The target is a DUF4168 domain-containing protein from Cyanophyceae.

Target sequence: MAAPIDRPDADISSIAPPSNSALRPDTNNIPSEKVTQFVNVYLQVVALIERREGELQATETESESLRIQRDIETAAIALIETAGLTRQEYLQLLSLANVDPEFGEQVATLIQETAS

Starting nanobody, numbered sequentially along the chain: EVQLVESGGGLVQPGGSLRLSCVGSGRLFFPYFSGWYRQAPGQEPEFLARIFRKGTTNYADSVKGRFTISRDLAKSTVYLQMDYLKPEDTAVYYCNAWLGGPSGQAWGQGTQVTVSS

In silico complex, binder last:
């Protein structure tokens, strides 16, 4: 399925099949501890990006912007791996959260509970 | 599996206006910014505008004052309002979203804008 995260840009976004509970029958197979790990590191990645948003806004060229984007992506991978998830696990959970209604609601709820 | 679909392109006379839409399919949990680029035949892609999660915007100098980026978070939609269009604005317009982390960017397939008499 997914291309490795070391590949930049749009190729990752075009990969997943759209859809539905038949394609993702195993939302209840994911241990709640793993979901909690995912949500916690997701919020750390959000915080990383928010800290560096000013640098992105200040760029004068698209080349400069892309360089900073790649630096942030590399730092995010380091956060994910330090948290005990593989890059592949993180991408699979992120993809599932975006396409599976039940898992997406579980993740959204946990994000709200953790951030409040 | 975030997919982006542009719409609203078409033929318009010089001086006219168009509003482009970019709808994200699925739940866009993680876009840190969304934006618009355009590409005319034989040219490199040109950055136009982006909008960050907090609502802050950037514009290329070539379109500042004429183009406005905005969004509707409830509809997962980003808009590009284009006013005072000129023939040199003729291009295929692409939306994108930067998802950050290991995900990188997502791109739409593009919508044609033609400014001609």
């Amino acid at each position: 399925m997914a291309a490795p995260i070391d590949r930049p840009d749009a190729d990752i976004s075009s990969i997943a099949p759209p859809s539905n509970s038949a394609l993702r029958p195993d939302t209840n197979n994911i241990p709640s501890e793993k979901v909690t790990q995912f949500v916690n590191v997701y919020l750390q990645v959000v915080a990383l990006i928010e800290r560096r948003e000013g640098e992105l806004q200040a760029t004068e060229t698209e080349s400069e912007s892309l360089r900073i984007q790649r630096d942030i992506e590399t730092a995010a991978i380091a956060l994910i791996e330090t948290a005990g998830l593989t890059r592949q696990e993180y991408l699979q959970l992120l993809s599932l959260a975006n396409v599976d209604p039940e898992f997406g609601e579980q993740v959204a709820t946990l994000i709200q509970e953790t951030a409040s | 599996e975030v997919q982006l679909v542009e719409s609203g392109g078409g033929l318009v006379q010089p001086g006219g206006s168009l509003r482009l839409s970019c709808v994200g399919s699925g739940r866009l949990f993680f876009p840190y910014f969304s934006g618009w680029y355009r590409q005319a035949p034989g040219q490199e892609p040109e950055f136009l505008a982006r909008i960050f999660r907090k609502g802050t915007t950037n514009y290329a100098d070539s379109v500042k004052g004429r183009f406005t980026i905005s969004r509707d978070l409830a509809k997962s939609t980003v808009y590009l309002q284009m006013d005072y269009l000129k023939p040199e604005d003729t291009a295929v317009y692409y939306c994108n979203a930067w998802l950050g982390g290991p995900s990188g960017q997502a791109w739409g397939q593009g919508t044609q804008v033609t400014v001609s008499s």

All structures and binding effects here were computed rather than measured, and they may be mistaken.

The first trial, N58T, left predicted binding about the same. Asn58, in the binder's CDR2, had rested against the target's Gln57, whereas threonine only grazed it in a shifted pose. That contact seemed to matter little, and the starting design stayed.

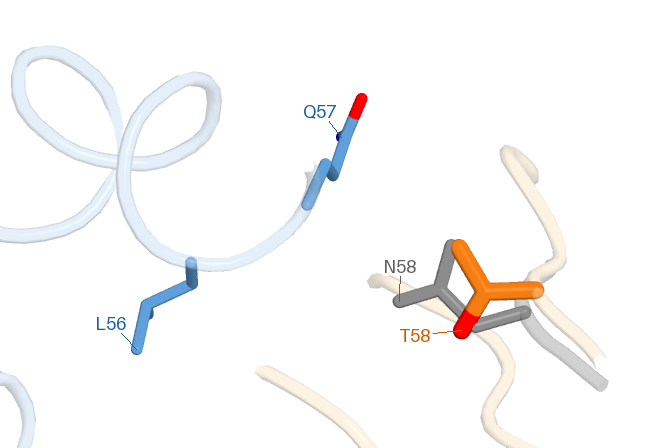
N58T beside the target's Leu56 and Gln57, with the old side chain in gray, the new one in orange and target residues in blue. Only one of the repeated predictions is pictured each time, with dashes for its possible hydrogen bonds; the description keeps to bonds found in a majority of the models.

T56S+A106P also made no real difference in silico and was not kept. The pose moved, and CDR2's Ser56 hydrogen-bonded to the target's Glu53 and Gln57, where threonine had simply leaned on Gln57. Position 106 in CDR3 had no steady contact either way. Exposed hydrogen bonds compete with water, which may be why these added so little.

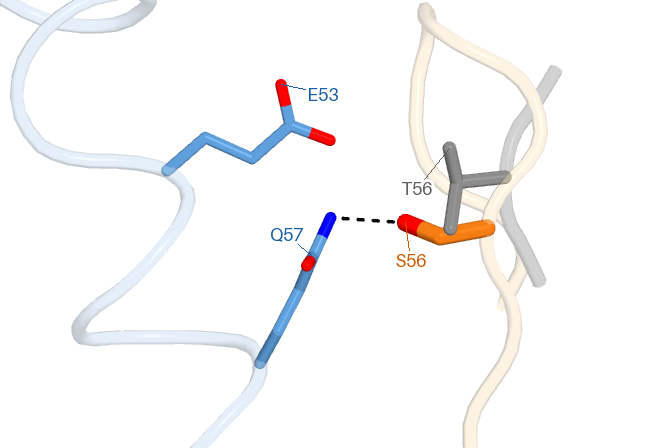
T56S with the target's Glu53 and Gln57.

F29D was predicted to improve binding and became the best design so far. In CDR1, Phe29 had lain against the target's Ala97 and Asn98, while aspartate sat against Leu94. Aspartate is no natural partner for leucine, so the benefit may have come from the accompanying shift in pose: the binder's Leu28 gained packing and a backbone hydrogen bond with the target's Tyr42. This came despite the loss of the binder's Arg27 salt bridge to Glu105 and its Tyr32 contact with Val46.

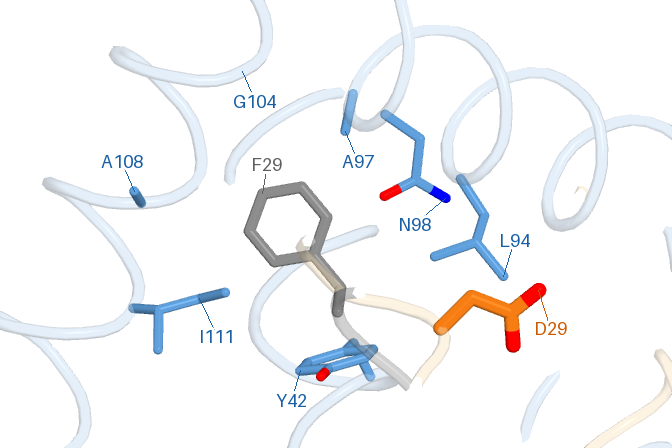
F29D among target residues including Tyr42, Leu94, Ala97 and Asn98.

R27L+G100V was expected to hurt badly and was dropped. CDR1's Arg27 had made a backbone hydrogen bond to the target's Asn98 and touched Gly104, but leucine held no steady contact. In CDR3, Val100 reached the target's Val45 and Ile49. The pose changed, and the binder's Leu28 lost its bond to Tyr42 and its packing on Ala97 and Val107, suggesting that CDR1 had come loose.

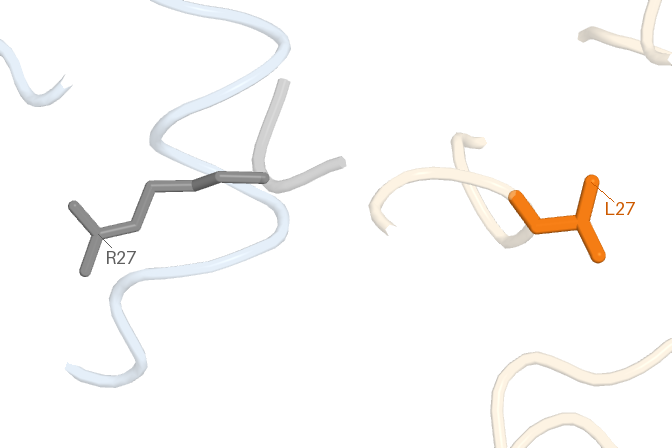
R27L, with the old binder laid onto the new pose and no target residue near enough to draw.

L28F+R53G outperformed the F29D design in silico and replaced it as the best design so far. Phe28 kept leucine's backbone hydrogen bonds to the target's Tyr42 and Asn98, gave up Leu94, and added Gly104 and Ala108 to its packing against Tyr42, Ala97, Val107 and Ile111. A broad ring plausibly suited this largely nonpolar patch. Position 53 in CDR2 only brushed the target's Glu53 before and after. The binder's Arg27 regained its salt bridge, while its Phe47 left Glu62.

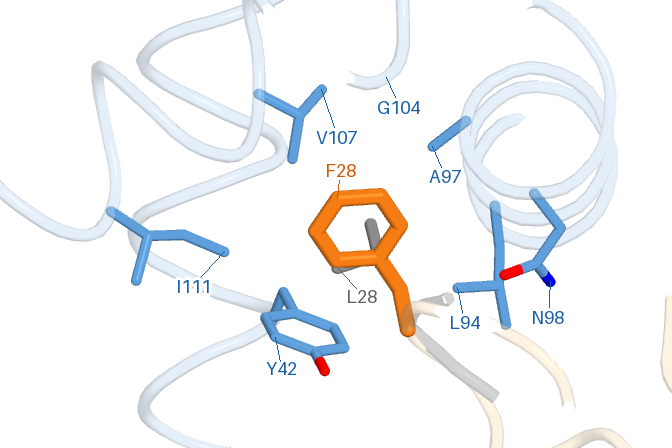
L28F with the target's Tyr42, Ala97, Gly104, Val107 and Ile111.

F28L+T56S was predicted to destabilize the complex considerably, so Phe28 stayed. Leucine lost the backbone bond to the target's Tyr42 and the contacts with Gly104, Val107, Ala108 and Ile111, though it picked up Leu94. The binder's Ser56 hydrogen-bonded to Gln57. Serine had seemed harmless there earlier, making position 28 the likelier cause.

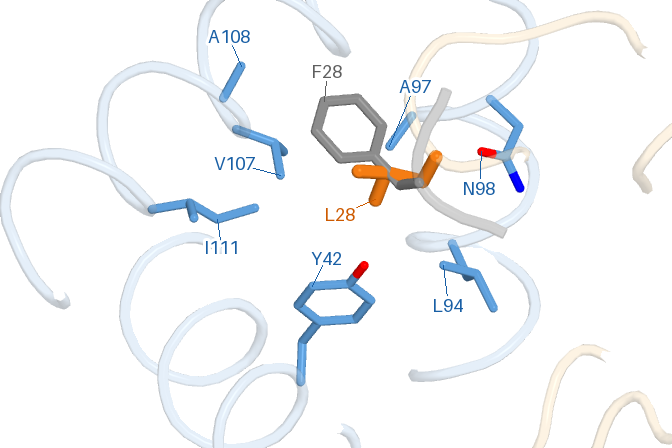
F28L with the target's Tyr42, Leu94, Ala97 and Asn98.

With F28M+G104R, predicted binding was severely impaired, and the pair was discarded. Neither Met28 nor CDR3's Arg104 held a steady contact, so everything the phenylalanine had supplied was gone. In the altered pose, the binder's Phe30 met the target's Tyr42 and its Val2 and Arg27 engaged Asn98, but its Trp98 slipped off Ile49 and Leu56. Either substitution could have driven this rearrangement.

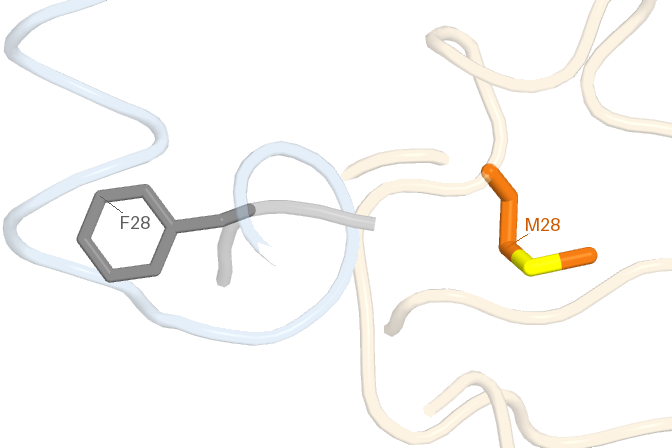
F28M, with the old binder superimposed on the new pose and no target residue within drawing range.

K54Q+G100L underperformed in silico and was not adopted. Both residues gained contacts: CDR2's Gln54 hydrogen-bonded to the target's Glu50, and Leu100 settled against Ile80, Arg87 and Leu91. However, the pose shifted and the binder's Pro102 lost Ile80 and Tyr90. Leucine may have been competing for a surface that proline already covered.

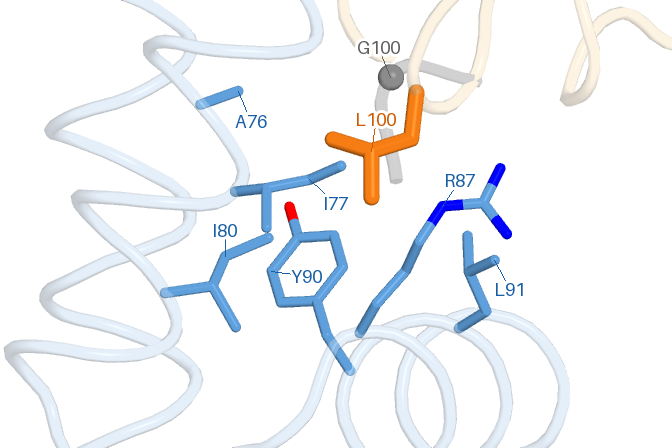
G100L near the target's Ile80, Arg87, Tyr90 and Leu91, with the old binder laid onto the new pose.

D29T+L99R was expected to hurt binding greatly and was set aside. Thr29 left the target's Leu94 and only skimmed Asn98, while CDR3's Arg99 took up the Leu94 contact. The binder's Phe28 lost Tyr42 and Gly104. New contacts from its Phe28, Tyr32 and Lys54 apparently could not make up for unseating the ring.

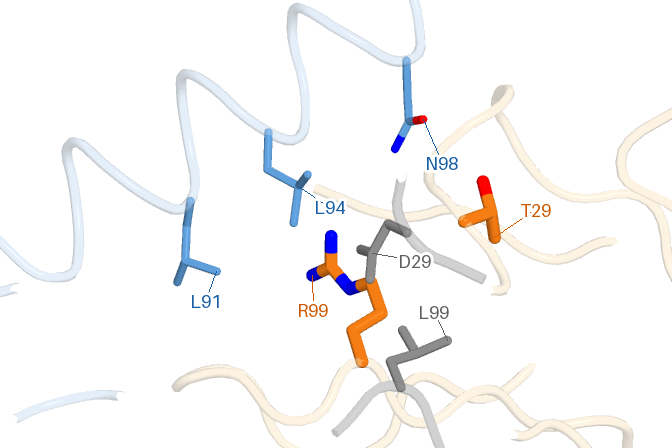
D29T+L99R with the target's Leu91, Leu94 and Asn98.

F28I+F52S was predicted to impair binding sharply, leaving the best design so far unchanged. Ile28 kept both backbone hydrogen bonds, but its packing shrank to the target's Ala97 and Asn98. In CDR2, Ser52 offered a hydrogen bond to Gln57 in place of phenylalanine's packing on Leu56 and Gln57. The pose moved, costing the binder its Arg27 salt bridge and its Phe33 contact with Gln69. Removing either ring could have done the damage.

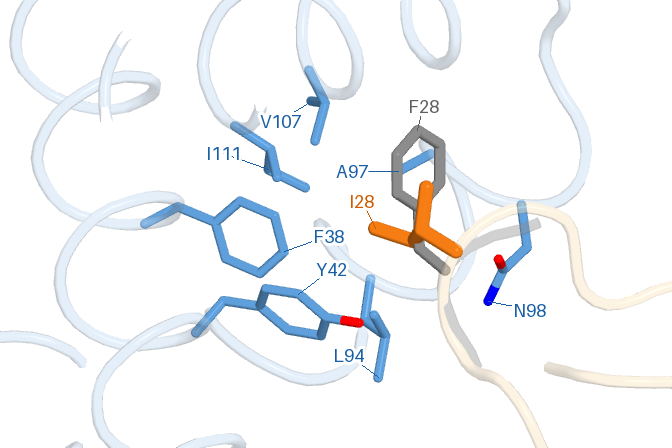
F28I with the target's Tyr42, Ala97, Asn98, Val107 and Ile111.

G53F+P102G fell far short in silico and was rejected. CDR3's Pro102 had nestled among the target's Ile77, Ile80, Arg87, Tyr90 and Leu91. In a shifted pose, glycine made only backbone hydrogen bonds, to Glu73 and Arg87, and the binder's Phe53 made one to the target's Glu53. Losing proline's nonpolar surface and stiffness was a likely explanation, though it was not tested alone.

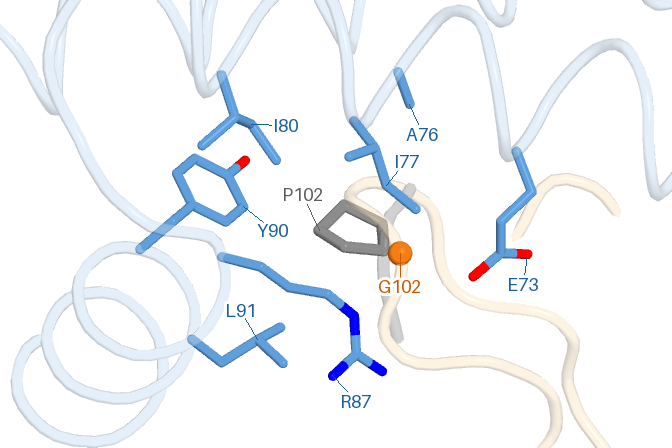
P102G with the target's Glu73, Ile77, Ile80, Arg87, Tyr90 and Leu91.

G104Y alone was predicted to destabilize the complex substantially and was not retained. Like the binder's Gly104 before it, tyrosine hardly reached the target's Glu73. The pose changed, with the binder's Asp29 leaving Leu94 and its Phe28 meeting Asn98. These contacts did not explain so large an effect. CDR3 may need glycine's small size or backbone freedom here, which would also fit the earlier arginine result.

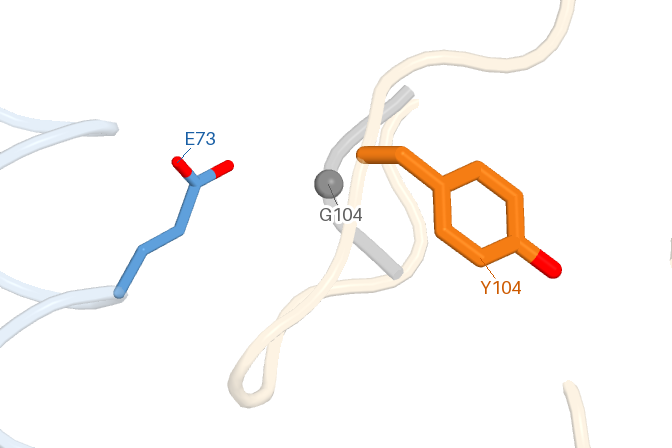
G104Y beside the target's Glu73.

R27K+W98Q was expected to hurt a great deal and was abandoned. Lys27 kept the backbone bond to the target's Asn98 but, despite its charge, lost the Glu105 salt bridge. CDR3's Trp98 had covered the target's Ile49, Leu56, Gln69 and Ile72 while hydrogen-bonding to Glu73. Glutamine, smaller and polar, barely reached Glu73. As the pose shifted, the binder's Pro31 and Tyr32 found new contacts, but its Phe28, Asp29 and Pro102 all lost some.

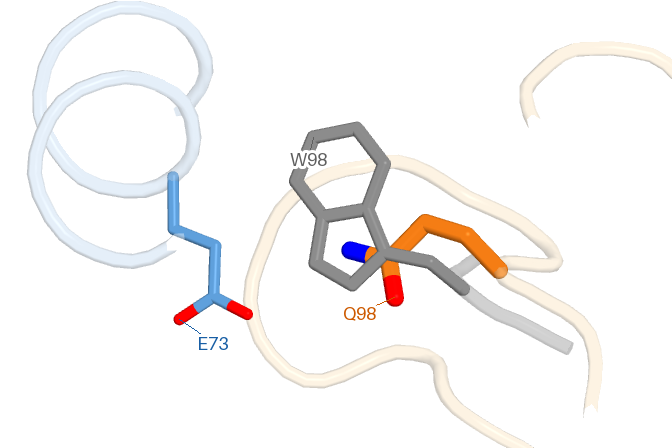
W98Q near the target's Glu73, with the old binder laid onto the new pose.

G53R+N58Q was predicted to stabilize the complex and became the best design so far. The binder's Asn58 had by then lost steady contact, whereas Gln58, one carbon longer, hydrogen-bonded to the backbone of the target's Leu56 and Gln57. The framework's Phe47 also returned to Glu62. The restored Arg53 held no steady contact, so glutamine's reach was the more visible explanation, although the substitutions were not separated.

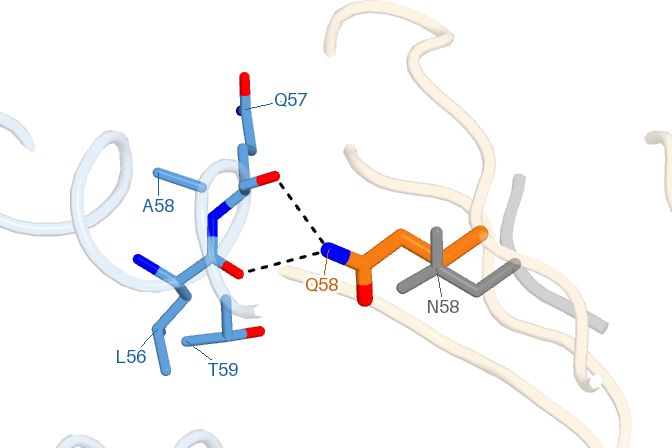
N58Q with the target's Leu56, Gln57, Ala58 and Thr59.

F28L, now on its own, underperformed in silico, and phenylalanine was retained. Leucine preserved both backbone hydrogen bonds and much of the packing, but traded the target's Gly104 and Ala108 for Leu94. This isolated the preference for phenylalanine, probably because the ring filled the patch more fully.

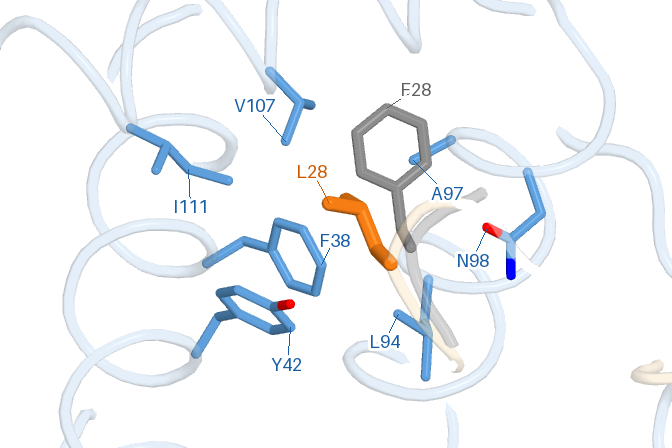
F28L near the target's Tyr42, Leu94, Ala97, Val107 and Ile111, with the old binder overlaid on the new pose.

P31I+G100R was predicted to impair binding heavily and was not carried forward. Position 31 in CDR1 had no steady contact with either side chain. Arg100 lay against the target's Leu94 and hydrogen-bonded to Ser95, while the binder's Asp29 lost Leu94. Crowding by arginine or a change in CDR1's shape without proline could have been responsible.

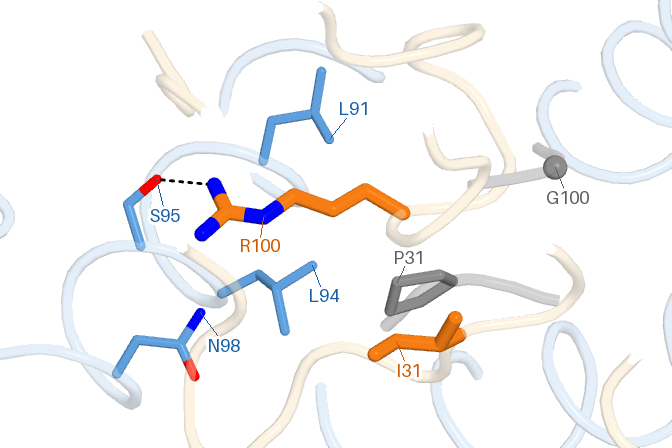
P31I+G100R with the target's Leu91, Leu94, Ser95 and Asn98, the old binder laid onto the new pose.

R27S+F52K underperformed by a wide margin in silico and was discarded. Ser27 lost the salt bridge to the target's Glu105 and the backbone bond to Asn98. Lys52 hydrogen-bonded to Thr59 and the Gln57 backbone but gave up phenylalanine's contact with Leu56. The pose shifted, and the binder's Phe28 lost its Tyr42 bond and its packing on Gly104 and Val107. Both CDR1 and CDR2 had therefore surrendered nonpolar contacts.

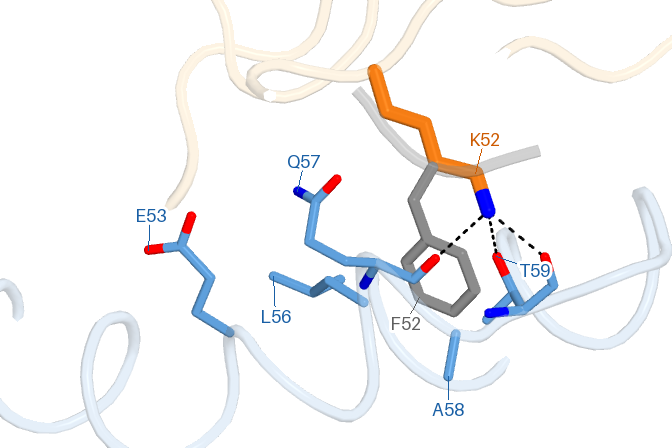
F52K with the target's Leu56, Gln57 and Thr59.

The best design overall carried L28F+F29D+N58Q. It far outperformed the starting nanobody in silico, and its interface was predicted with confidence.

Final sequence: EVQLVESGGGLVQPGGSLRLSCVGSGRFDFPYFSGWYRQAPGQEPEFLARIFRKGTTQYADSVKGRFTISRDLAKSTVYLQMDYLKPEDTAVYYCNAWLGGPSGQAWGQGTQVTVSS

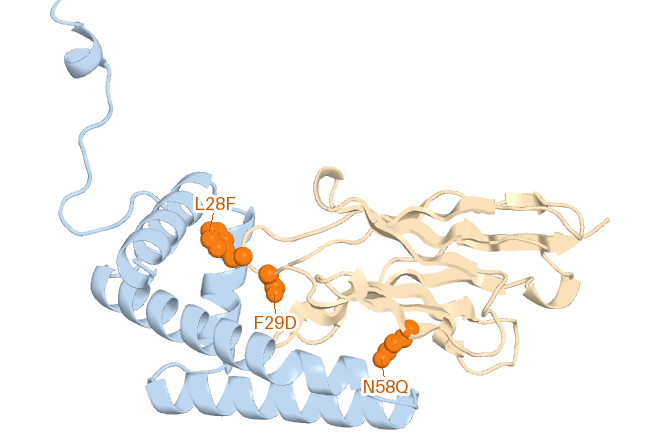
The final complex, with the target in pale blue, the binder in pale orange and side chains that differ from the start as orange spheres.

For this target, the predictions favor a binder that covers several nonpolar patches on its helices. In CDR1, that means phenylalanine at 28, set between the target's Tyr42, Ala97, Gly104, Val107, Ala108 and Ile111, with backbone bonds to Tyr42 and Asn98. Aspartate is favored over phenylalanine at 29, perhaps because it lets its neighbor settle, and Arg27 supplies a salt bridge to the target's Glu105.

CDR3 appears to need the large ring of Trp98 over the target's Ile49, Leu56 and Ile72, and the compact Pro102 against Ile77, Ile80, Tyr90 and Leu91. In CDR2, the predictions favor aromatic Phe52 on the target's Leu56 and Gln57, with Gln58 reaching their backbone. The binder's Tyr37 and Arg50 make polar contacts with Glu62, though neither was varied.

The predictions argue against aliphatic replacements at binder position 28 and bulk at its Gly104. They also disfavor enlarging Gly100 or replacing Arg27, Phe52, Trp98 or Pro102, although those changes were only tried in pairs. Above all, new contacts were not predicted to pay when they came at the expense of the packing already made by Phe28, Trp98 or Pro102.